Engineer: How does a nanobody grip a surface where greasy side chains lie among acidic ones? It has to cover the first kind without stranding the charges of the second. The target is outer membrane protein TolC from Leptospira ryugenii, possibly a single domain of it.

Target: MKIDEALQIMQSSLDSLKESEVIKVSIKVTPELVLLGKGSPFDSLGFVTLMTEMEDRMSRLTGQDIFFNIMEVSNFNIDNPFLSAQAFGEYMISLV

Starting nanobody: EVQLVESGGGLVQAGESLRLSCAASGSTDGIAMTGWYRQPPGKQREGVAAIYSEGLILYAESVKGRFAISKANAKNTVYLQMNSLRPEDTAVYYCKVGAGRRSYWGQGTQVTVSS

Computed backbone of the complex, before any changes:
Amino acid sequence: MKIDEALQIMQSSLDSLKESEVIKVSIKVTPELVLLGKGSPFDSLGFVTLMTEMEDRMSRLTGQDIFFNIMEVSNFNIDNPFLSAQAFGEYMISLV
Amino acid sequence: EVQLVESGGGLVQAGESLRLSCAASGSTDGIAMTGWYRQPPGKQREGVAAIYSEGLILYAESVKGRFAISKANAKNTVYLQMNSLRPEDTAVYYCKVGAGRRSYWGQGTQVTVSS
């Protein structure tokens, strides 16, 4: 898996969440997009739902069971939670 | 393998409380995260609350201050206390556990809140 594929999984997942009205705005995925933390365009509902949606898509694409544990993302700090799309995409690549 | 049993759902009136339980059994020593999700009638499943083994807790904004997630480690059980229930909280509630590279889901418990 390459970073562009990981970002596309994120884009497809966010598009689905907008279509189902889980999130209220259309969001374009860029490497700088904040998924969790200060500057995020959606709340923890959107984030928790996004994680499950991406797990499902990645599982279907890879044929593997997928669970994202955000504590395993490089440099994740539980005292100041923050995840960019780039950092999370690199984590997704590391799982396959 | 992890098996999950949700319980505590039911029919209540607006303003009342329910407490959901998610009891895990099997190979439970690798559980990294437990989450509650709900699927309202005719809608997509959405996240409600999650608790990570390291202590991070996340809530949907719509439930902050009304719902509380907690964990009883000795029982391998995670709870969702739901106070001040509203009709829009009506849904099937699912427990999800992440352990290793896998997610495990419960079968769901119905919560119905009448006005």
């Amino acid at each position: 898996m390459k970073i562009d594929e990981a970002l596309q999984i994120m884009q497809s997942s966010l598009d689905s969440l907008k279509e189902s009205e889980v999130i209220k705005v259309s969001i374009k995925v860029t490497p700088e997009l904040v998924l969790l933390g200060k500057g995020s365009p959606f709340d923890s509902l959107g984030f928790v739902t996004l994680m499950t949606e991406m797990e499902d898509r990645m599982s279907r694409l890879t044929g593997q069971d997928i669970f994202f544990n955000i504590m395993e993302v490089s440099n994740f700090n539980i005292d100041n939670p923050f995840l960019s799309a780039q950092a999370f995409g690199e984590y997704m690549i590391s799982l396959v | 393998e992890v098996q999950l049993v949700e319980s505590g759902g039911g029919l209540v009136q607006a303003g009342e409380s329910l407490r959901l339980s998610c009891a895990a059994s099997g190979s439970t020593d690798g559980i990294a995260m437990t989450g509650w999700y709900r699927q309202p009638p005719g809608k997509q499943r959405e996240g409600v609350a999650a608790i990570y083994s390291e202590g991070l807790i996340l809530y949907a904004e719509s439930v902050k201050g009304r719902f509380a997630i907690s964990k009883a480690n000795a029982k391998n059980t995670v709870y969702l206390q739901m106070n001040s229930l509203r009709p829009e909280d009506t849904a099937v509630y699912y427990c999800k556990v992440g352990a290793g590279r896998r997610s495990y889901w419960g079968q769901g418990t119905q919560v119905t809140v009448s006005s």

Analyst: The starting binder lays its framework against a target helix, with CDR2 on a hydrophobic patch and CDR3 along a loop. Every structure and binding effect here is a prediction, and none is a measurement. Numbering runs sequentially along each chain rather than by an antibody scheme.

Engineer: What does L56F/A99V do, in CDR2 and CDR3?

Analyst: It ranks higher than the start and becomes the reference, the design to beat. The binder's Leu56 touches the target's Met71, Phe76 and Ile78; Phe56 adds Leu36, Ile70 and Pro81. Position 99 only grazes target Phe67 either way. The broader ring probably fills the patch better, though the swaps come together.

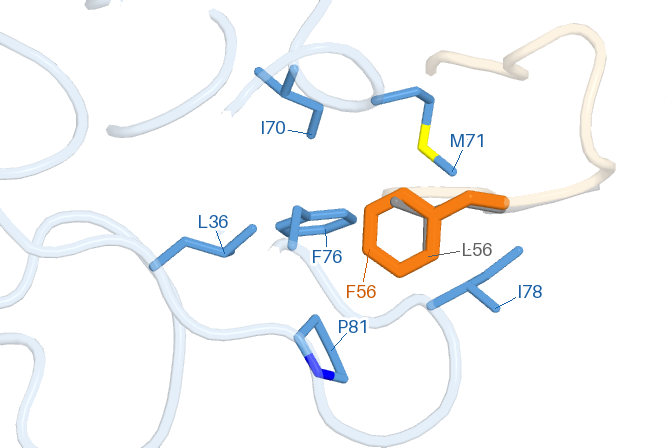
L56F among target Leu36, Ile70, Met71, Phe76, Ile78 and Pro81, with the old side chain gray, the new one orange and the target's residues blue. These views use one predicted model apiece and draw its polar contacts as dashes; a bond that most other predictions lack is treated as absent in the text.

Engineer: And F56L/R101H?

Analyst: That ranks far lower. Leucine gives up the extra packing. In CDR3, His101 keeps the backbone hydrogen bonds to target Ile66 and Phe67, but lacks arginine's salt bridge to Glu72 and contact with Leu95. Either shorter side chain could be responsible.

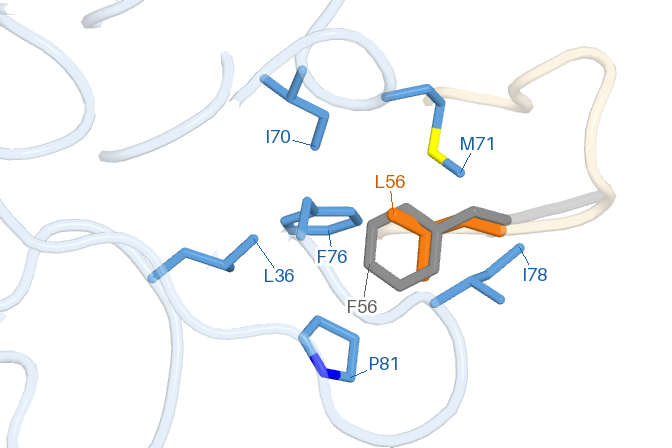
F56L beside target Leu36, Ile70, Phe76 and Pro81.

Engineer: What about A32T/S103R, in CDR1 and CDR3?

Analyst: The pair is predicted to stabilize the complex, and the reference now carries both. The binder's Ser103 hardly reaches the target, whereas Arg103 forms salt bridges with its Glu55 and Asp56 and lies against Phe67. A long, positive side chain plausibly suits acids next to a ring. Position 32 stays peripheral.

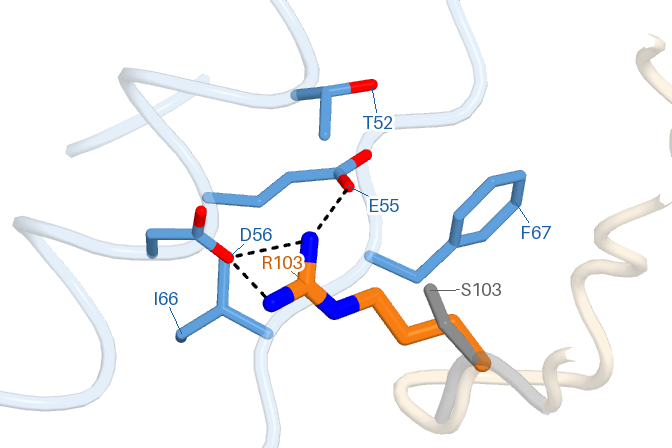
S103R with target Glu55, Asp56 and Phe67.

Engineer: How does E54M/K96L fare?

Analyst: It ranks lower. In CDR2, Met54 touches target Met71 just as glutamate does. In CDR3, Leu96 cannot replace lysine's hydrogen bond to target Thr52 or its salt bridge to Glu55, which is the likelier cost.

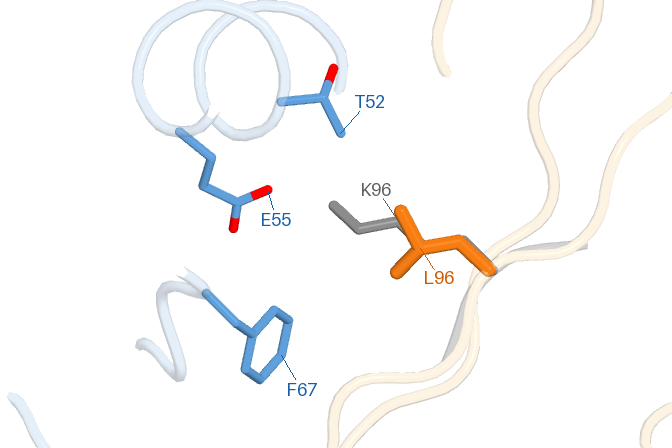
K96L near target Thr52, Glu55 and Phe67.

Engineer: Y59M/G100N?

Analyst: The ranking is essentially unchanged, so the reference stays. Binder position 59, in CDR2, only brushes the target, and Asn100 in CDR3 makes no lasting contact. The binder's Arg101 loses its backbone bonds to target Ile66 and Phe67, so their loss alone need not be costly.

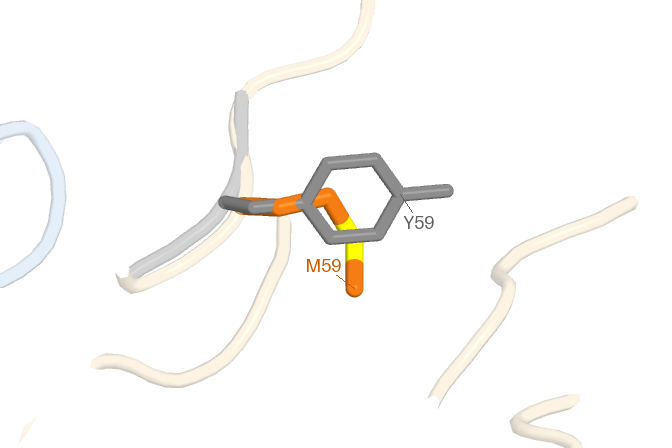
Y59M, with no target residue close enough to draw.

Engineer: What happens with M33W/G98N?

Analyst: A large destabilization is predicted. Trp33 in CDR1 rests on target Phe67 as methionine does, and Asn98 in CDR3 now presses on it too. The binder's Lys96 loses that ring, and Arg101 loses a hydrogen bond to target Tyr91. Two enlarged residues may crowd one spot.

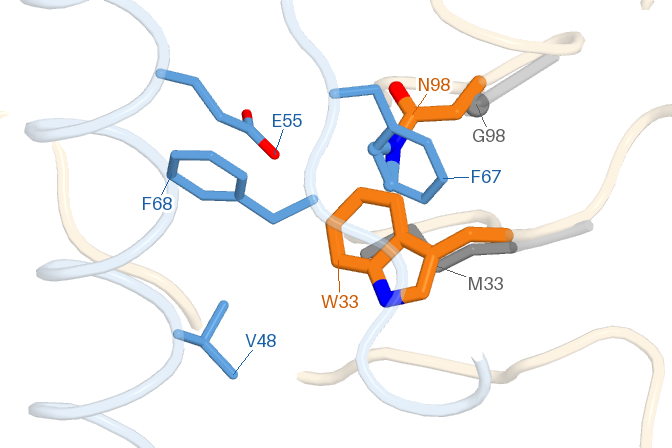
M33W/G98N around target Val48, Glu55, Phe67 and Phe68.

Engineer: And G100V/R103H?

Analyst: This variant ranks below the reference. His103 keeps contact with target Phe67 and bonds to the Ile66 backbone, but both salt bridges go, as expected of a shorter, mostly neutral residue. The binder's Val100 adds no real packing to compensate.

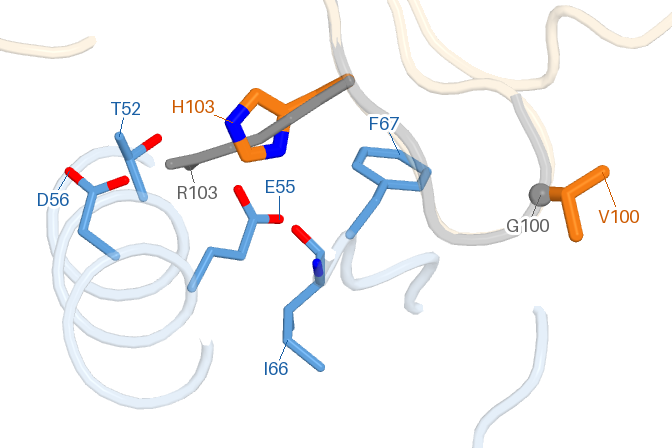
G100V/R103H near target Glu55, Asp56, Ile66 and Phe67.

Engineer: What about Y52F/L58V, both in CDR2?

Analyst: It ranks much lower. Without the hydroxyl, Phe52 keeps target Ile70 and Met71 but leaves Asn69. The binder's Leu58 spans target Ser44, Phe47 and Val48, while valine reaches only Val48, perhaps leaving the helix poorly covered.

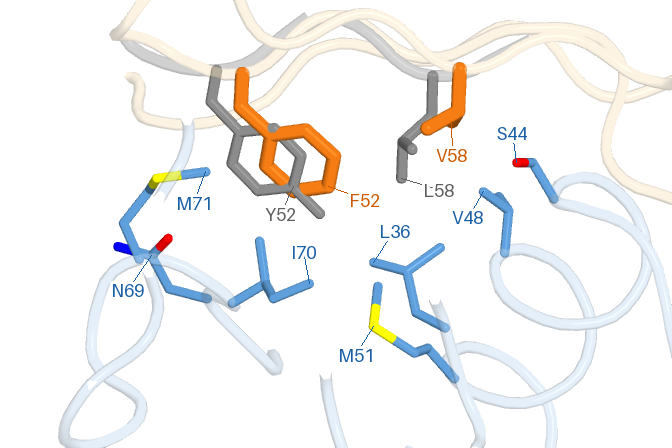
Y52F/L58V with target Ser44, Val48, Asn69, Ile70 and Met71.

Engineer: Suppose the ring moves, with F56L/L58F?

Analyst: The prediction is a less stable complex. Phe58 keeps leucine's partners and adds target Leu36 and Ile70, while Leu56 lets go of Ile70 and Pro81. A ring at 58 apparently does not substitute for one at 56.

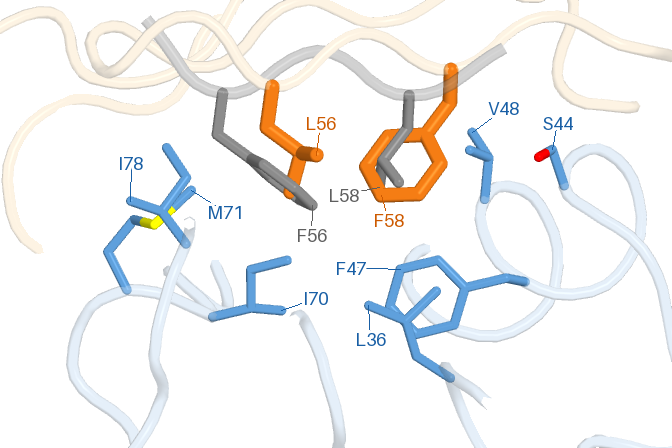
F56L/L58F among target Leu36, Phe47, Val48, Ile70 and Ile78.

Engineer: How about Y52F/K96T?

Analyst: It ranks lower. Here the binder's Phe52 retains all of tyrosine's partners, but Thr96 has no stable contact, giving up target Thr52, Glu55 and Phe67. Threonine is polar, yet seems to lack the necessary reach and charge.

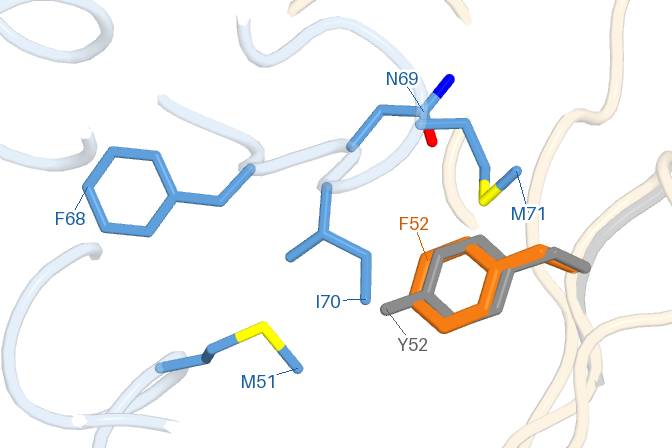
Y52F beside target Asn69, Ile70 and Met71.

Engineer: F56L/R103S?

Analyst: Restoring these two starting residues is predicted to destabilize the complex. Leu56 drops target Ile70 and Pro81, and Ser103 touches Phe67 without pairing with either acid. Since Val99 and Thr32 remain, this supports a contribution from the binder's Phe56, Arg103 or both.

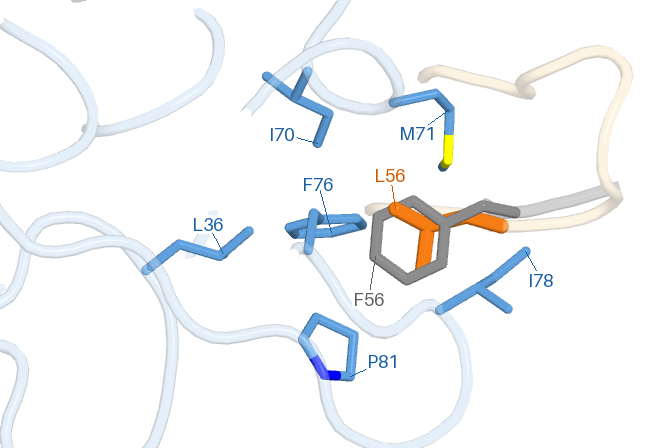
F56L next to target Ile70, Met71, Phe76 and Pro81.

Engineer: What does F56M/R101P do?

Analyst: It ranks far below the reference. Flexible Met56 reaches the same target residues as phenylalanine, so suspicion falls on Pro101. Lacking both an amide hydrogen and a charge, it loses target Ile66, Glu72, Tyr91 and Leu95, keeping a backbone bond to Phe67. The neighboring binder Arg102 also loses its salt bridge to target Asp65.

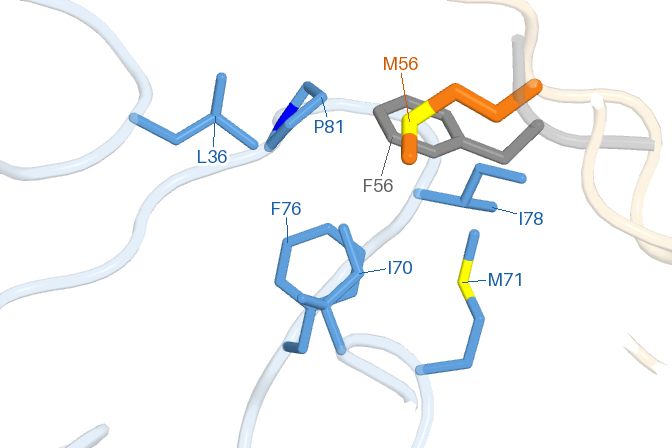
F56M against target Ile70, Met71, Phe76, Ile78 and Pro81.

Engineer: And F56L/G100A?

Analyst: The ranking falls steeply. Leu56 again covers less of the patch. Ala100 merely skims target Phe67, while the binder's Arg101 loses its bonds to Ile66 and Glu72. Glycine's flexibility may help the loop, but asparagine there is tolerated alongside Y59M, so the contacts don't fully explain the size of the drop.

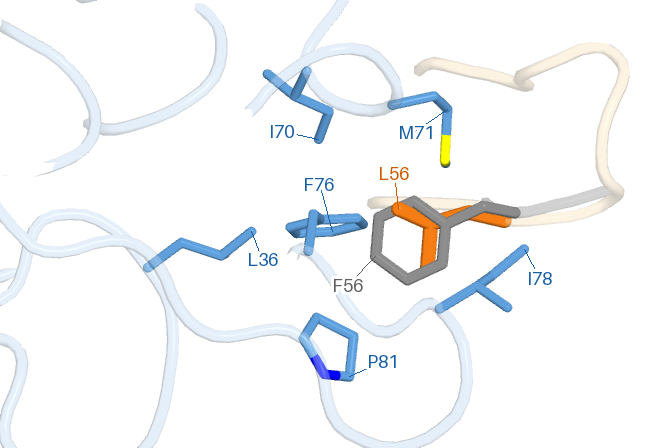
F56L facing target Ile70, Phe76, Ile78 and Pro81.

Engineer: What about Y52K/L58F?

Analyst: It ranks far lower, and the pose is too uncertain to read contacts from. Lysine would put a charge where the binder's Tyr52 covers target Ile70 and Met71. That is a plausible cause, since Phe58 still allows a defined pose when paired with F56L.

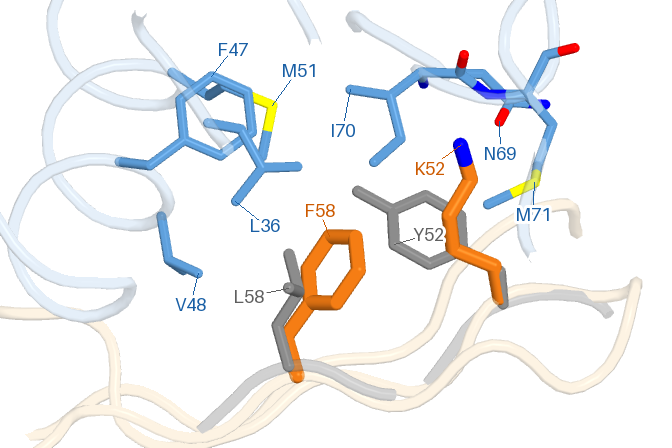
Y52K/L58F laid onto the earlier design's pose, near target Phe47, Val48, Ile70 and Met71.

Engineer: T32A/R103G?

Analyst: This is predicted to destabilize the complex greatly. Binder position 32 remains marginal, but Gly103 forfeits the salt bridges to target Glu55 and Asp56 and most of the contact with Phe67. The binder's Lys96 also loses its bond to target Thr52, hinting at a wider loosening of CDR3.

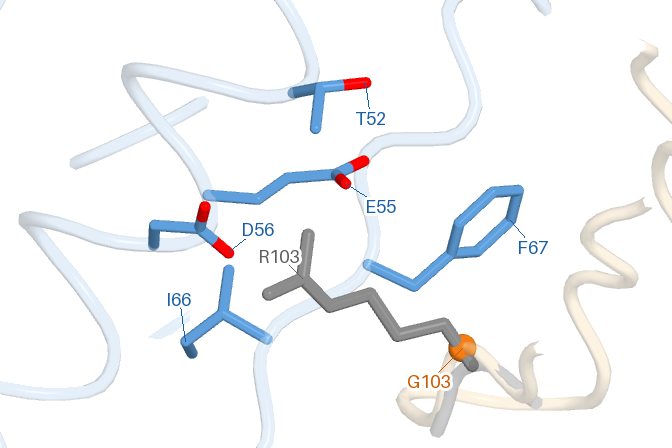
R103G near target Thr52, Glu55, Asp56 and Phe67.

Engineer: How does F56W/G100N compare?

Analyst: It ranks much lower. Trp56 keeps phenylalanine's partners and adds target Leu36, while Asn100 has no persistent contact. Because G100N with Y59M leaves the ranking level, tryptophan is the stronger suspect. It may be too bulky, although the contacts themselves don't show why.

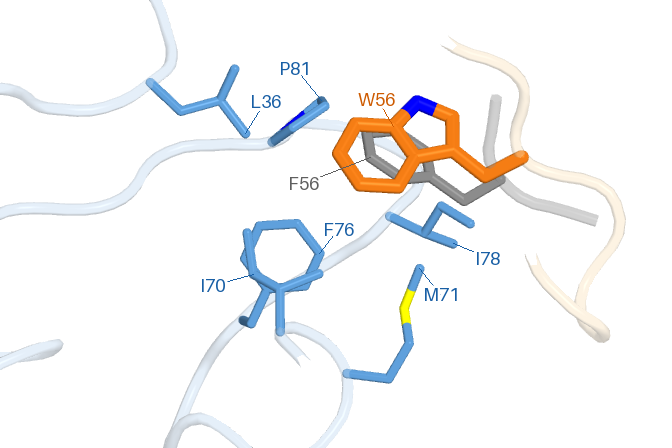
F56W among target Leu36, Ile70, Met71, Phe76, Ile78 and Pro81.

Engineer: What happens with M33Y/G55V?

Analyst: It ranks higher, and both swaps join the reference. Tyr33 takes over methionine's contact with target Phe67, possibly as a better ring-to-ring fit. In CDR2, Val55 lightly touches target Met71 and Ile78, where glycine has no regular partner. The binder's Phe56 trades Met71 for Leu36. These modest shifts don't reveal which swap helps.

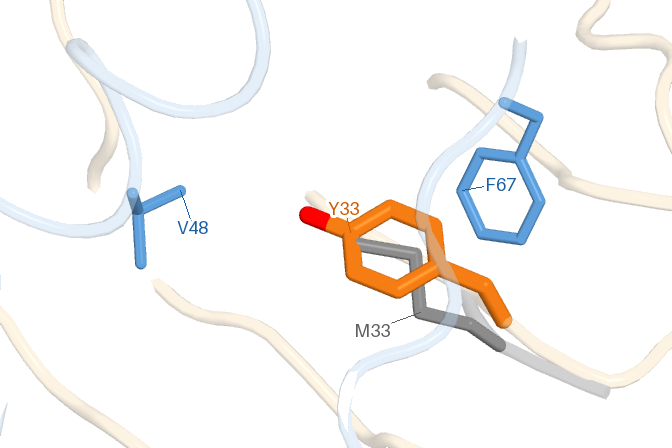
M33Y beside target Val48 and Phe67.

Engineer: And L58G/G100F?

Analyst: That variant ranks far lower, with no reliable pose. Gly58 removes the side chain covering target Ser44, Phe47 and Val48, and Phe100 adds bulk to CDR3. Either might upset the fit, but there are no trustworthy contacts to decide.

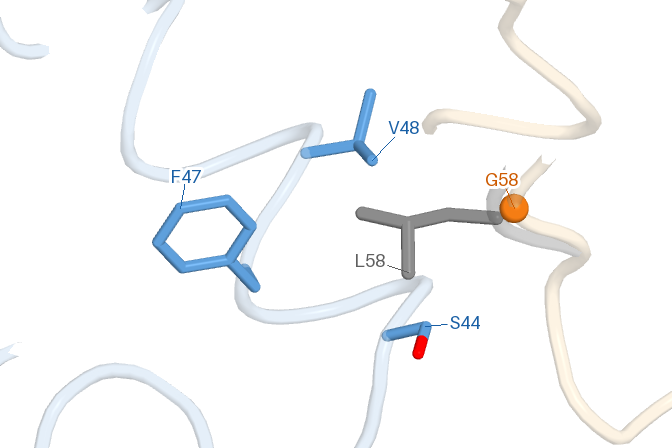
L58G laid onto the earlier design's pose, by target Ser44, Phe47 and Val48.

Engineer: What about F56L/K96M?

Analyst: The predicted complex is much less stable. Leu56 holds only target Ile78 and Pro81. Met96 is about as long as lysine and still meets target Phe67, but loses the bonds to Thr52 and Glu55, suggesting that length without charge is not enough.

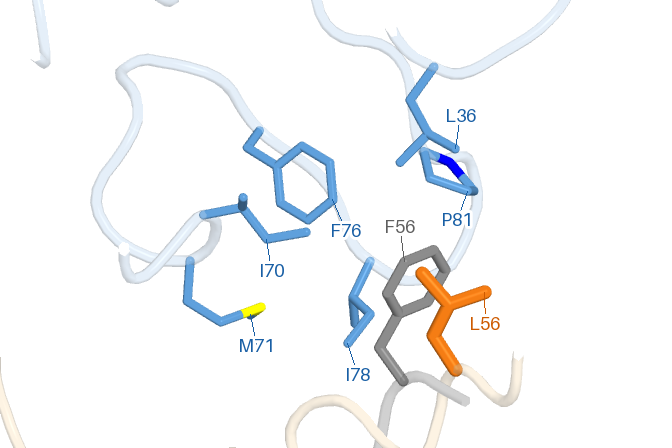
F56L with target Leu36, Ile70, Phe76, Ile78 and Pro81.

Engineer: Which design comes out best overall?

Analyst: The one carrying A32T/M33Y/G55V/L56F/A99V/S103R. It ranks far higher than the start, and its interface is predicted with confidence.

Final nanobody: EVQLVESGGGLVQAGESLRLSCAASGSTDGITYTGWYRQPPGKQREGVAAIYSEVFILYAESVKGRFAISKANAKNTVYLQMNSLRPEDTAVYYCKVGVGRRRYWGQGTQVTVSS

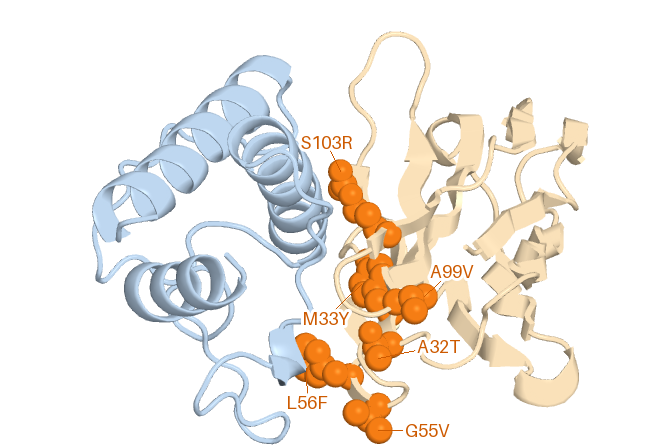
The whole final complex, with the target pale blue, the binder pale orange and the side chains that differ from the start as orange spheres.

Engineer: So what does this target want from a binder?

Analyst: The predictions favor hydrophobic coverage from CDR2 and long, positive side chains from CDR3, though paired swaps make individual credit an inference. In CDR2, that means Phe56 on the patch around target Ile70, Phe76 and Ile78, Tyr52 over Ile70 and Met71, and Leu58 against Phe47 and Val48. In CDR3, Lys96 and Arg103 pair with target Glu55, Arg103 also with Asp56, and Arg102 with Asp65, while Arg101 follows the target's loop backbone and reaches Leu95.

The binder's Tyr33, carried with Val55, covers target Phe67. The framework, never varied, supplies hydrogen bonds from Tyr37 to target Thr52 and from Gln44 to target Ser20 and Glu53.

The predictions argue against removing the charge at binder positions 96, 101 or 103, shrinking 58, placing a charge at 52, or enlarging 33 and 98 together. At 56, variants with leucine, methionine or tryptophan all trail the phenylalanine reference, so touching more of the patch does not by itself mean a better predicted fit.